# Antibody Fv variants against a DUF3263 domain-containing protein

The target is a DUF3263 domain-containing protein from Gulosibacter, possibly a single domain of it. The site is mostly helical and combines a run of acidic side chains with a nonpolar patch and several arginines.

Target sequence: MSTQLDRRDPAPSHGLLGDEDARILEFEEENPRHTVHKEAKIRRQFGYSTARYYQILGTLVESPAALVAYPMLINRLRRIRDERRERRNRPTSDY

Starting antibody Fv: VH: QVQLQESGPGLVKPSETLSLTCTVSGFSVSDNYWHWVRQAPGKGLEWLGVIQGDDVTNYNTPFTSRLTISVDTSKNQFSLKLSSVTAADTAVYYCARPYYRSLRHWGQGTLVTVSS VL: EIVLTQSPDFQSVTPKEKVTITCRASQSVGSSLHWYQQKPDQSPKLLIKHASTLHSGIPSRFSGSGSGTDFTLTINSLEAEDAATYYCQQGSGSPSTFGQGTKLEIK

The acidic run comprises target Glu26, Glu29 and Glu30, the patch centres on target Pro71 and Met72, and the arginines are target Arg33, Arg76 and Arg79. Numbering is sequential along each chain and follows no antibody scheme. Each design is made from, and compared with, the best design so far, called the template. All structures and changes in binding are computed predictions that no measurement has confirmed.

1. Heavy-chain Asp31His, Gln52Ser and Tyr100Gly together come out far behind in the prediction. In the template, heavy-chain Asp31 forms a salt bridge with target Arg33, and heavy-chain Gln52 rests against target Arg76. Heavy-chain Tyr100 lies across target Glu26, Phe27 and Glu30 and hydrogen-bonds to target Asn31. The variant cannot be placed reliably. Losing a charge and a whole aromatic side chain is plausibly costly, but the edits cannot be weighed separately.

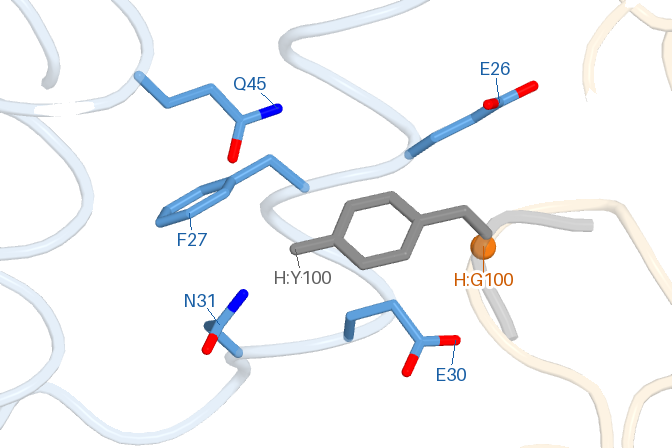
Heavy-chain Tyr100Gly is laid onto the template's pose near target Glu26, Phe27, Glu30 and Asn31, with the old side chain gray, the new one orange and target residues blue. Dashes in these pictures mark polar contacts in a single prediction; the description keeps to bonds found in a majority of the models.

2. Heavy-chain Gln52Trp is superior by the score and becomes the template. Where glutamine meets only target Arg76, tryptophan at this CDR-H2 position also reaches target Pro32, and heavy-chain Tyr33 gains a hydrogen bond to target Arg76. A broad indole suits both a proline ring and the flat end of an arginine, and it may hold that arginine in place for the tyrosine.

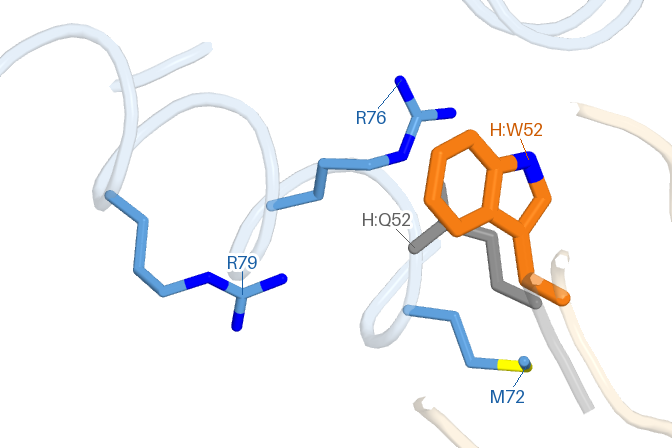
Heavy-chain Gln52Trp is shown with target Met72, Arg76 and Arg79.

3. With heavy-chain Trp52Ser, the design falls behind in the prediction. Serine only grazes target Met72, giving up the packing against target Pro32 and Arg76, and the bond from heavy-chain Tyr33 to target Arg76 disappears. It seems too small to fill the space, and tryptophan stays.

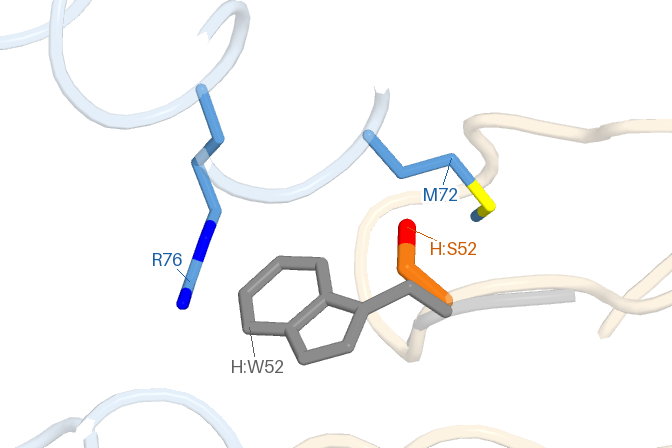
Heavy-chain Trp52Ser is shown with target Met72 and Arg76.

4. Combining heavy-chain Tyr33Phe and Arg101Asp with light-chain Ser31Asp is greatly inferior by the score. No dependable complex emerges, so only the old contacts offer clues. Heavy-chain Arg101 pairs with target Glu29 and light-chain Ser31 bonds to target Asp19, so both new aspartates would face like charges. Phenylalanine also lacks the hydroxyl that bonds to target Arg76. Any of these could contribute.

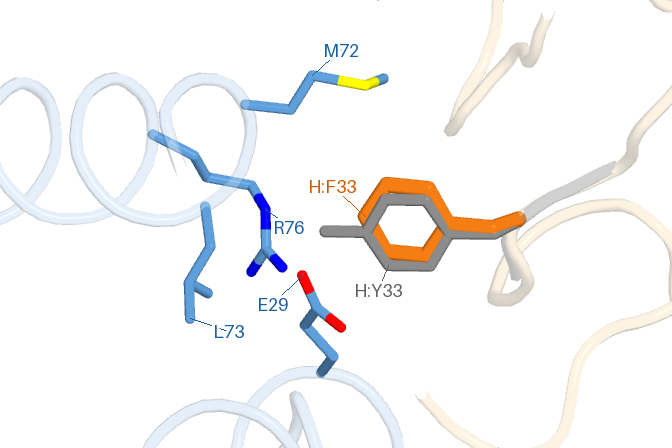
Heavy-chain Tyr33Phe is laid onto the template's pose near target Glu29, Met72 and Arg76.

5. The prediction puts heavy-chain Val50Phe, Trp52Thr and Arg101Asn far behind the template. The variant's placement is uncertain. Judging from the template, phenylalanine may crowd target Met72 where valine fits, threonine would cover less of target Pro32 and Arg76, and the short, neutral asparagine cannot keep the salt bridge to target Glu29.

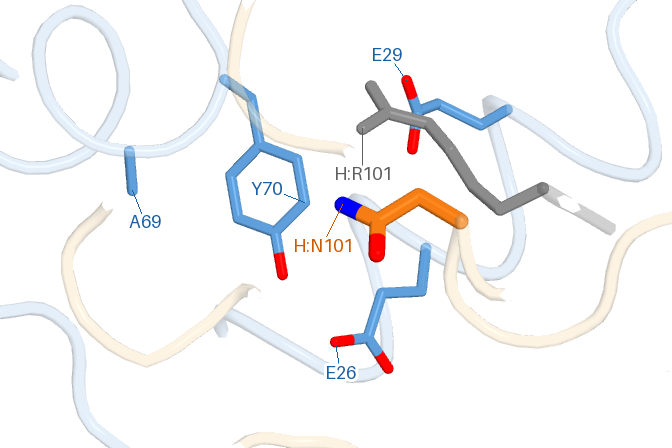
Heavy-chain Arg101Asn is shown with target Glu26, Glu29, Ala69 and Tyr70.

6. Heavy-chain Asp55Gly and Tyr99Arg, with light-chain Pro95Ile, come out ahead in the prediction, and all are carried forward. In CDR-H3, a tyrosine that merely brushes target Glu30 becomes an arginine that forms a salt bridge with it, while heavy-chain Arg97 loses its own bridge to that residue. The other edited positions make no lasting target contact before or after, though they may alter loop shape. Heavy-chain Asp54 now pairs with target Arg79, heavy-chain Tyr33 bonds to target Glu29, and the backbones of light-chain Gly93 and target Ala69 share a hydrogen bond. Heavy-chain Val56 leaves target Met72. Arginine suits the acidic run, but the credit belongs to the set.

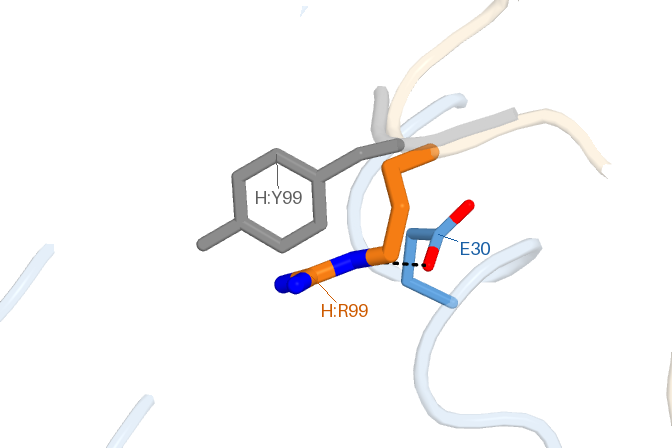
Heavy-chain Tyr99Arg is shown with target Glu30.

7. Light-chain Gly30Lys is inferior by the score. Neither residue at this CDR-L1 position steadily touches the target, yet the pose shifts. Light-chain His50 loses its hydrogen bond and packing with target Glu26, and heavy-chain Asp31 no longer packs against target Arg33, although heavy-chain Arg101 gains a bond to the backbone of target Ala69. The cost appears indirect, perhaps because the loop relies on glycine's flexibility.

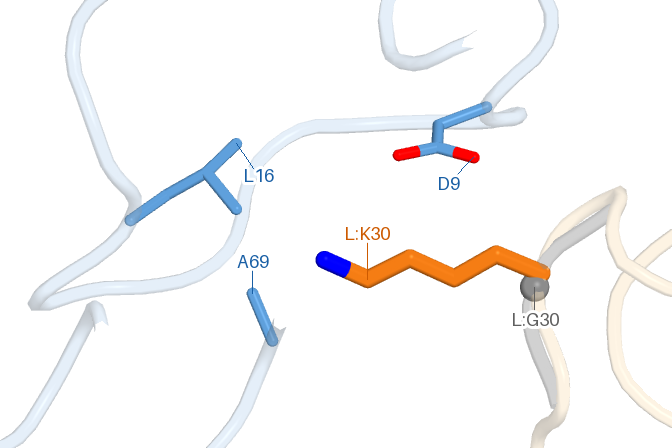
Light-chain Gly30Lys appears near target Asp9, Leu16 and Ala69, with the template laid onto the new pose.

8. Heavy-chain Pro98Tyr lands far behind in the prediction. The proline has only a glancing contact with target Glu30, too little to explain the result, and the variant finds no trustworthy pose. Proline may shape CDR-H3 for the contacting residues that follow it, or tyrosine may simply be too bulky here.

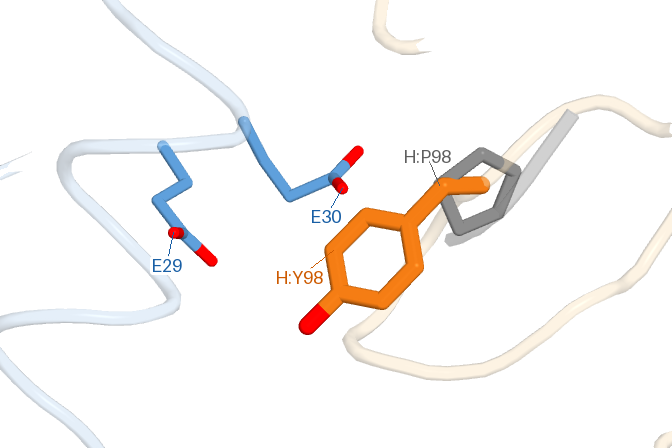
Heavy-chain Pro98Tyr is laid onto the template's pose near target Glu29 and Glu30.

9. A design with heavy-chain Asp31Tyr, Trp52Ser and Tyr100Gly is far inferior by the score. It sits differently on the target. The new tyrosine lies against target Val68 and Pro71, whereas aspartate pairs with target Arg33. Serine skims target Leu16 and Val68 in place of Pro32 and Arg76, and glycine bonds through its backbone to target Tyr70 instead of Glu30. Removing several anchors at once probably undoes the original arrangement.

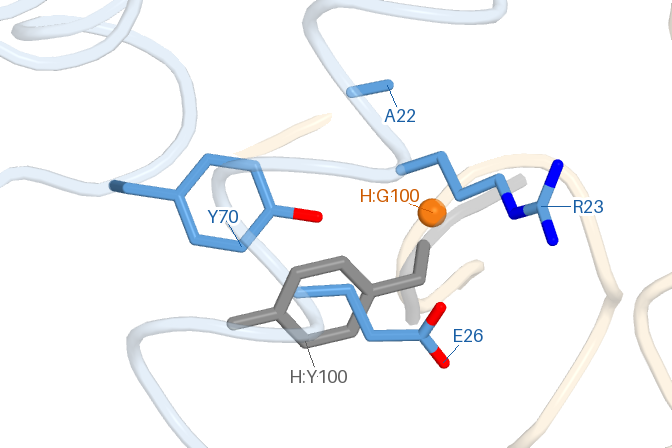
Heavy-chain Tyr100Gly appears near target Ala22, Arg23, Glu26 and Tyr70, with the template laid onto the new pose.

10. Heavy-chain Arg101Lys comes out far behind in the prediction. This CDR-H3 arginine lies against target Glu26 and Tyr70 while forming a salt bridge with target Glu29, and with lysine no reliable pose is found. Positive charge alone is evidently insufficient. The flat guanidinium group probably provides packing and a spread of hydrogen bonds that lysine's compact amine cannot reproduce.

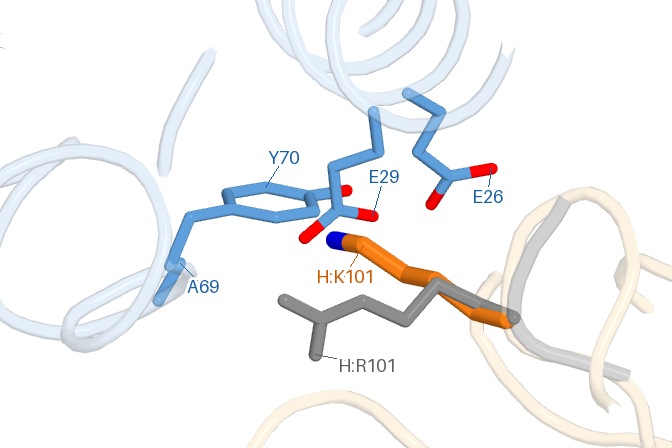
Heavy-chain Arg101Lys is laid onto the template's pose near target Glu26, Glu29 and Tyr70.

11. Heavy-chain Trp52Ser, made on the current template, is again inferior by the score. Packing against target Pro32 and Arg76 gives way to a faint contact with target Met72. Heavy-chain Tyr33 loses its bonds to target Glu29 and Arg76, and heavy-chain Asp31 its packing against target Arg33, while light-chain Ser31 gains a bond to target Asp19. As in design 3, tryptophan seems to support its neighbours' contacts as well as making its own.

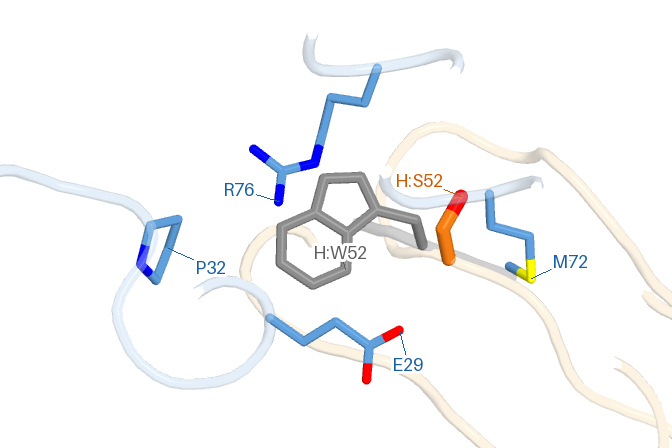
Heavy-chain Trp52Ser is shown with target Glu29, Pro32, Met72 and Arg76.

12. Heavy-chain Asp31Glu and Tyr33Trp, with light-chain Ser94Leu, come out about level in the prediction and are not adopted. Glutamate keeps the salt bridge to target Arg33. Tryptophan stays against target Met72 and replaces tyrosine's hydrogen bonds with one to the backbone of target Glu29. Leucine covers target Pro71 and Met72, where serine scarcely reaches the proline. As the pose shifts, heavy-chain Tyr100 bonds to target Gln45 and light-chain Ser31 to target Asp19 and Arg23, but heavy-chain Val50, Trp52 and Asp54 lose contacts with target Met72, Arg76 and Arg79, respectively. Gains and losses may cancel.

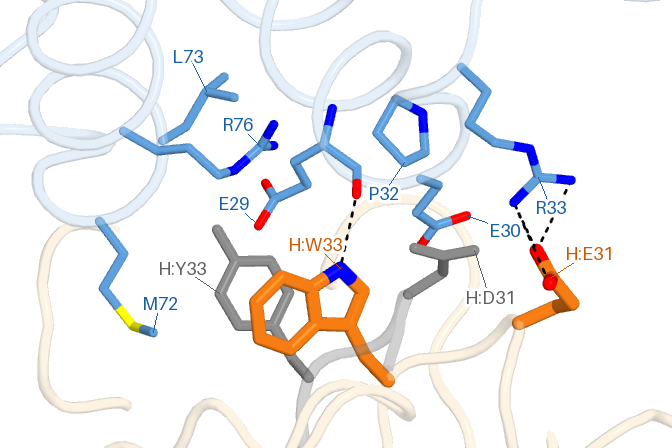
Heavy-chain Tyr33Trp and Asp31Glu are shown with target Glu29, Arg33, Met72 and Arg76.

13. By the score, heavy-chain Arg101Gln is inferior to the template. In a different pose, glutamine hydrogen-bonds to target Glu26 and Glu29 and still meets target Tyr70, but the salt bridge is gone. The penalty is smaller than with lysine, which suggests that a planar hydrogen-bonding group with enough reach can do part of arginine's job even without a charge.

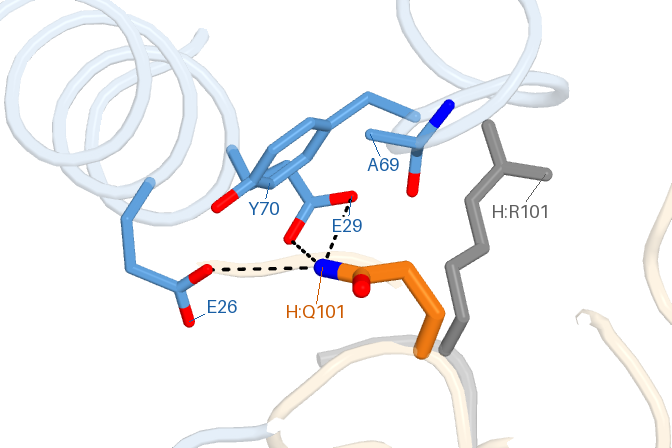
Heavy-chain Arg101Gln appears near target Glu26, Glu29 and Tyr70, with the template laid onto the new pose.

14. Heavy-chain Arg99Asp and Tyr100Leu, with light-chain Gly93Tyr, fall far behind in the prediction. The modelled complex is too uncertain to read. In the template's pose, aspartate would repel target Glu30 where arginine pairs with it, and leucine would offer no flat ring to target Glu26 and Glu30. Replacing the glycine might also disturb its backbone bond to target Ala69. Each edit's share is unknown.

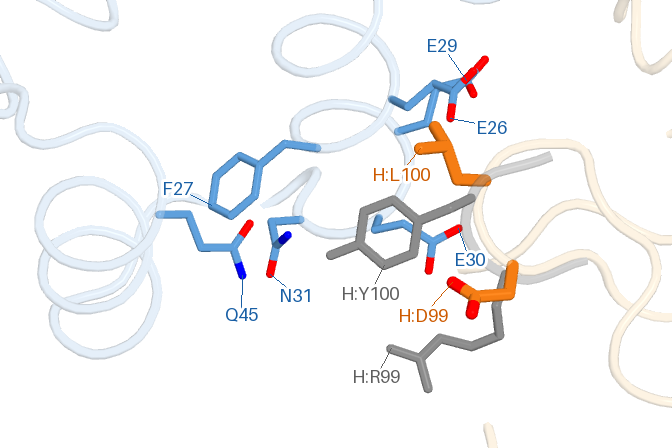
Heavy-chain Tyr100Leu and Arg99Asp are laid onto the template's pose near target Glu26, Phe27 and Glu30.

15. Light-chain Ser96Leu is superior by the score and joins the template. This CDR-L3 position has no stable target contact with either side chain. Elsewhere, heavy-chain Arg101 gains a bond to the backbone of target Ala69, and light-chain Ser31 bonds to target Asp19 through both backbone and side chain. The bonds from heavy-chain Tyr33 to target Glu29 and from light-chain Gly93 to target Ala69 are lost, as is the packing of heavy-chain Asp31 against target Arg33. These exchanges do not clearly explain the gain; leucine may help settle the antibody's own loops.

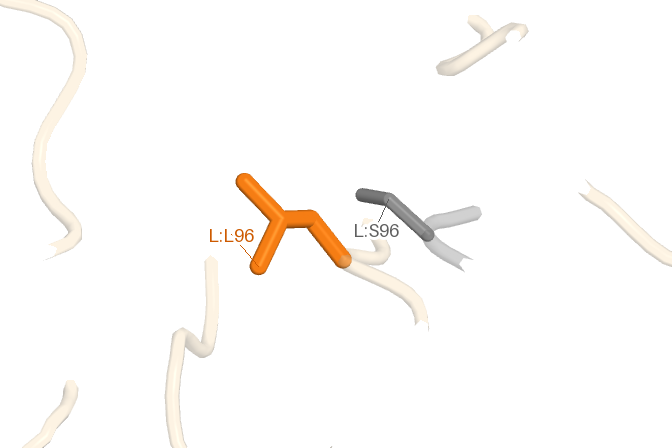
Light-chain Ser96Leu is shown, with no target residue near enough to draw.

16. Heavy-chain Tyr33Phe on its own comes out far behind in the prediction. The CDR-H1 ring still rests against target Glu29 and Met72, but without the hydroxyl it cannot bond to target Arg76. Tryptophan also lacks that bond in design 12, yet it makes another and is tolerated alongside other edits. The position therefore seems to favor an aromatic side chain that can also hydrogen-bond.

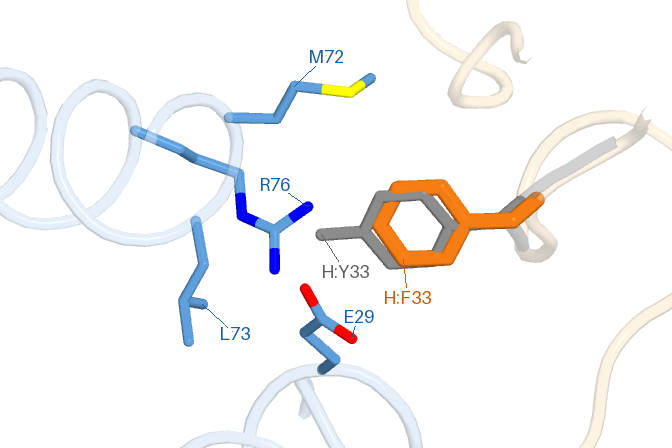
Heavy-chain Tyr33Phe is shown with target Glu29, Met72, Leu73 and Arg76.

17. Heavy-chain Asp54Thr and Tyr100Arg, with light-chain Ser31Tyr, are inferior by the score, and by a wide margin. Threonine forfeits the salt bridge to target Arg79. Arginine forms bridges with target Asp9 and Glu26 but leaves target Phe27, and the new tyrosine trades bonds to target Asp19 for packing against target Pro10. The pose shifts, separating light-chain His50 from target Glu26. The new salt bridges apparently do not repay these losses, and the template stands.

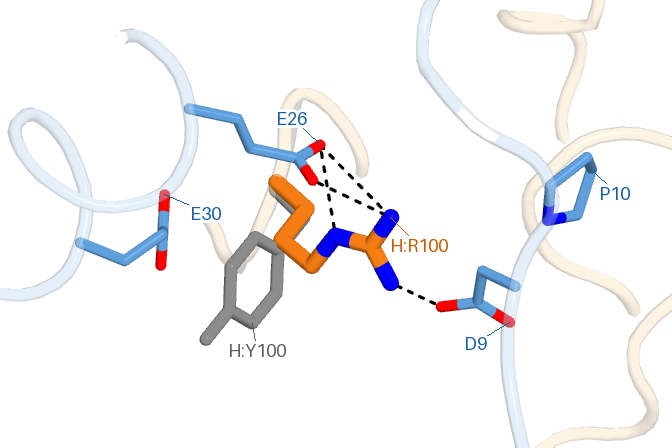
Heavy-chain Tyr100Arg appears near target Asp9, Pro10, Glu26 and Glu30, with the template laid onto the new pose.

The best overall is design 15, which carries heavy-chain Gln52Trp, Asp55Gly and Tyr99Arg and light-chain Pro95Ile and Ser96Leu. It comes out far ahead of the starting Fv in the prediction, and its interface is modelled with confidence.

Final sequence: VH: QVQLQESGPGLVKPSETLSLTCTVSGFSVSDNYWHWVRQAPGKGLEWLGVIWGDGVTNYNTPFTSRLTISVDTSKNQFSLKLSSVTAADTAVYYCARPRYRSLRHWGQGTLVTVSS VL: EIVLTQSPDFQSVTPKEKVTITCRASQSVGSSLHWYQQKPDQSPKLLIKHASTLHSGIPSRFSGSGSGTDFTLTINSLEAEDAATYYCQQGSGSILTFGQGTKLEIK

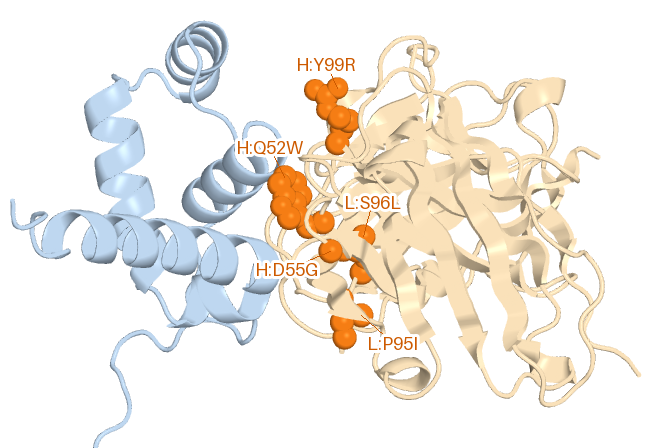
The whole final complex shows the target in pale blue and the binder in pale orange, with side chains that differ from the start as orange spheres.

The predictions favor a binder that meets the target's acidic run with CDR-H3. Heavy-chain position 101 calls for arginine against target Glu29, since neither lysine nor glutamine matches it. Heavy-chain Arg99 pairs with target Glu30, and heavy-chain Tyr100 covers target Glu26, Phe27 and Glu30, although both positions are varied only in combination. Around target Pro32, Met72 and Arg76, the predictions favor a large aromatic at heavy-chain position 52 and a hydrogen-bonding aromatic at heavy-chain position 33, with heavy-chain Val50, Val56 and Asn58 surrounding the methionine.

Polar contacts complete the modelled interface: heavy-chain Asp31 and Asp54 face target Arg33 and Arg79, and light-chain Ser31 and His50 bond to target Asp19 and Glu26. Positions with little or no contact also count, with proline preferred at heavy-chain 98, glycine at light-chain 30 and leucine at light-chain 96. The predictions argue against shrinking heavy-chain Trp52, removing the hydroxyl of heavy-chain Tyr33, treating lysine as equivalent to heavy-chain Arg101 and, on the weaker evidence of combined edits, placing acidic side chains opposite the target's own.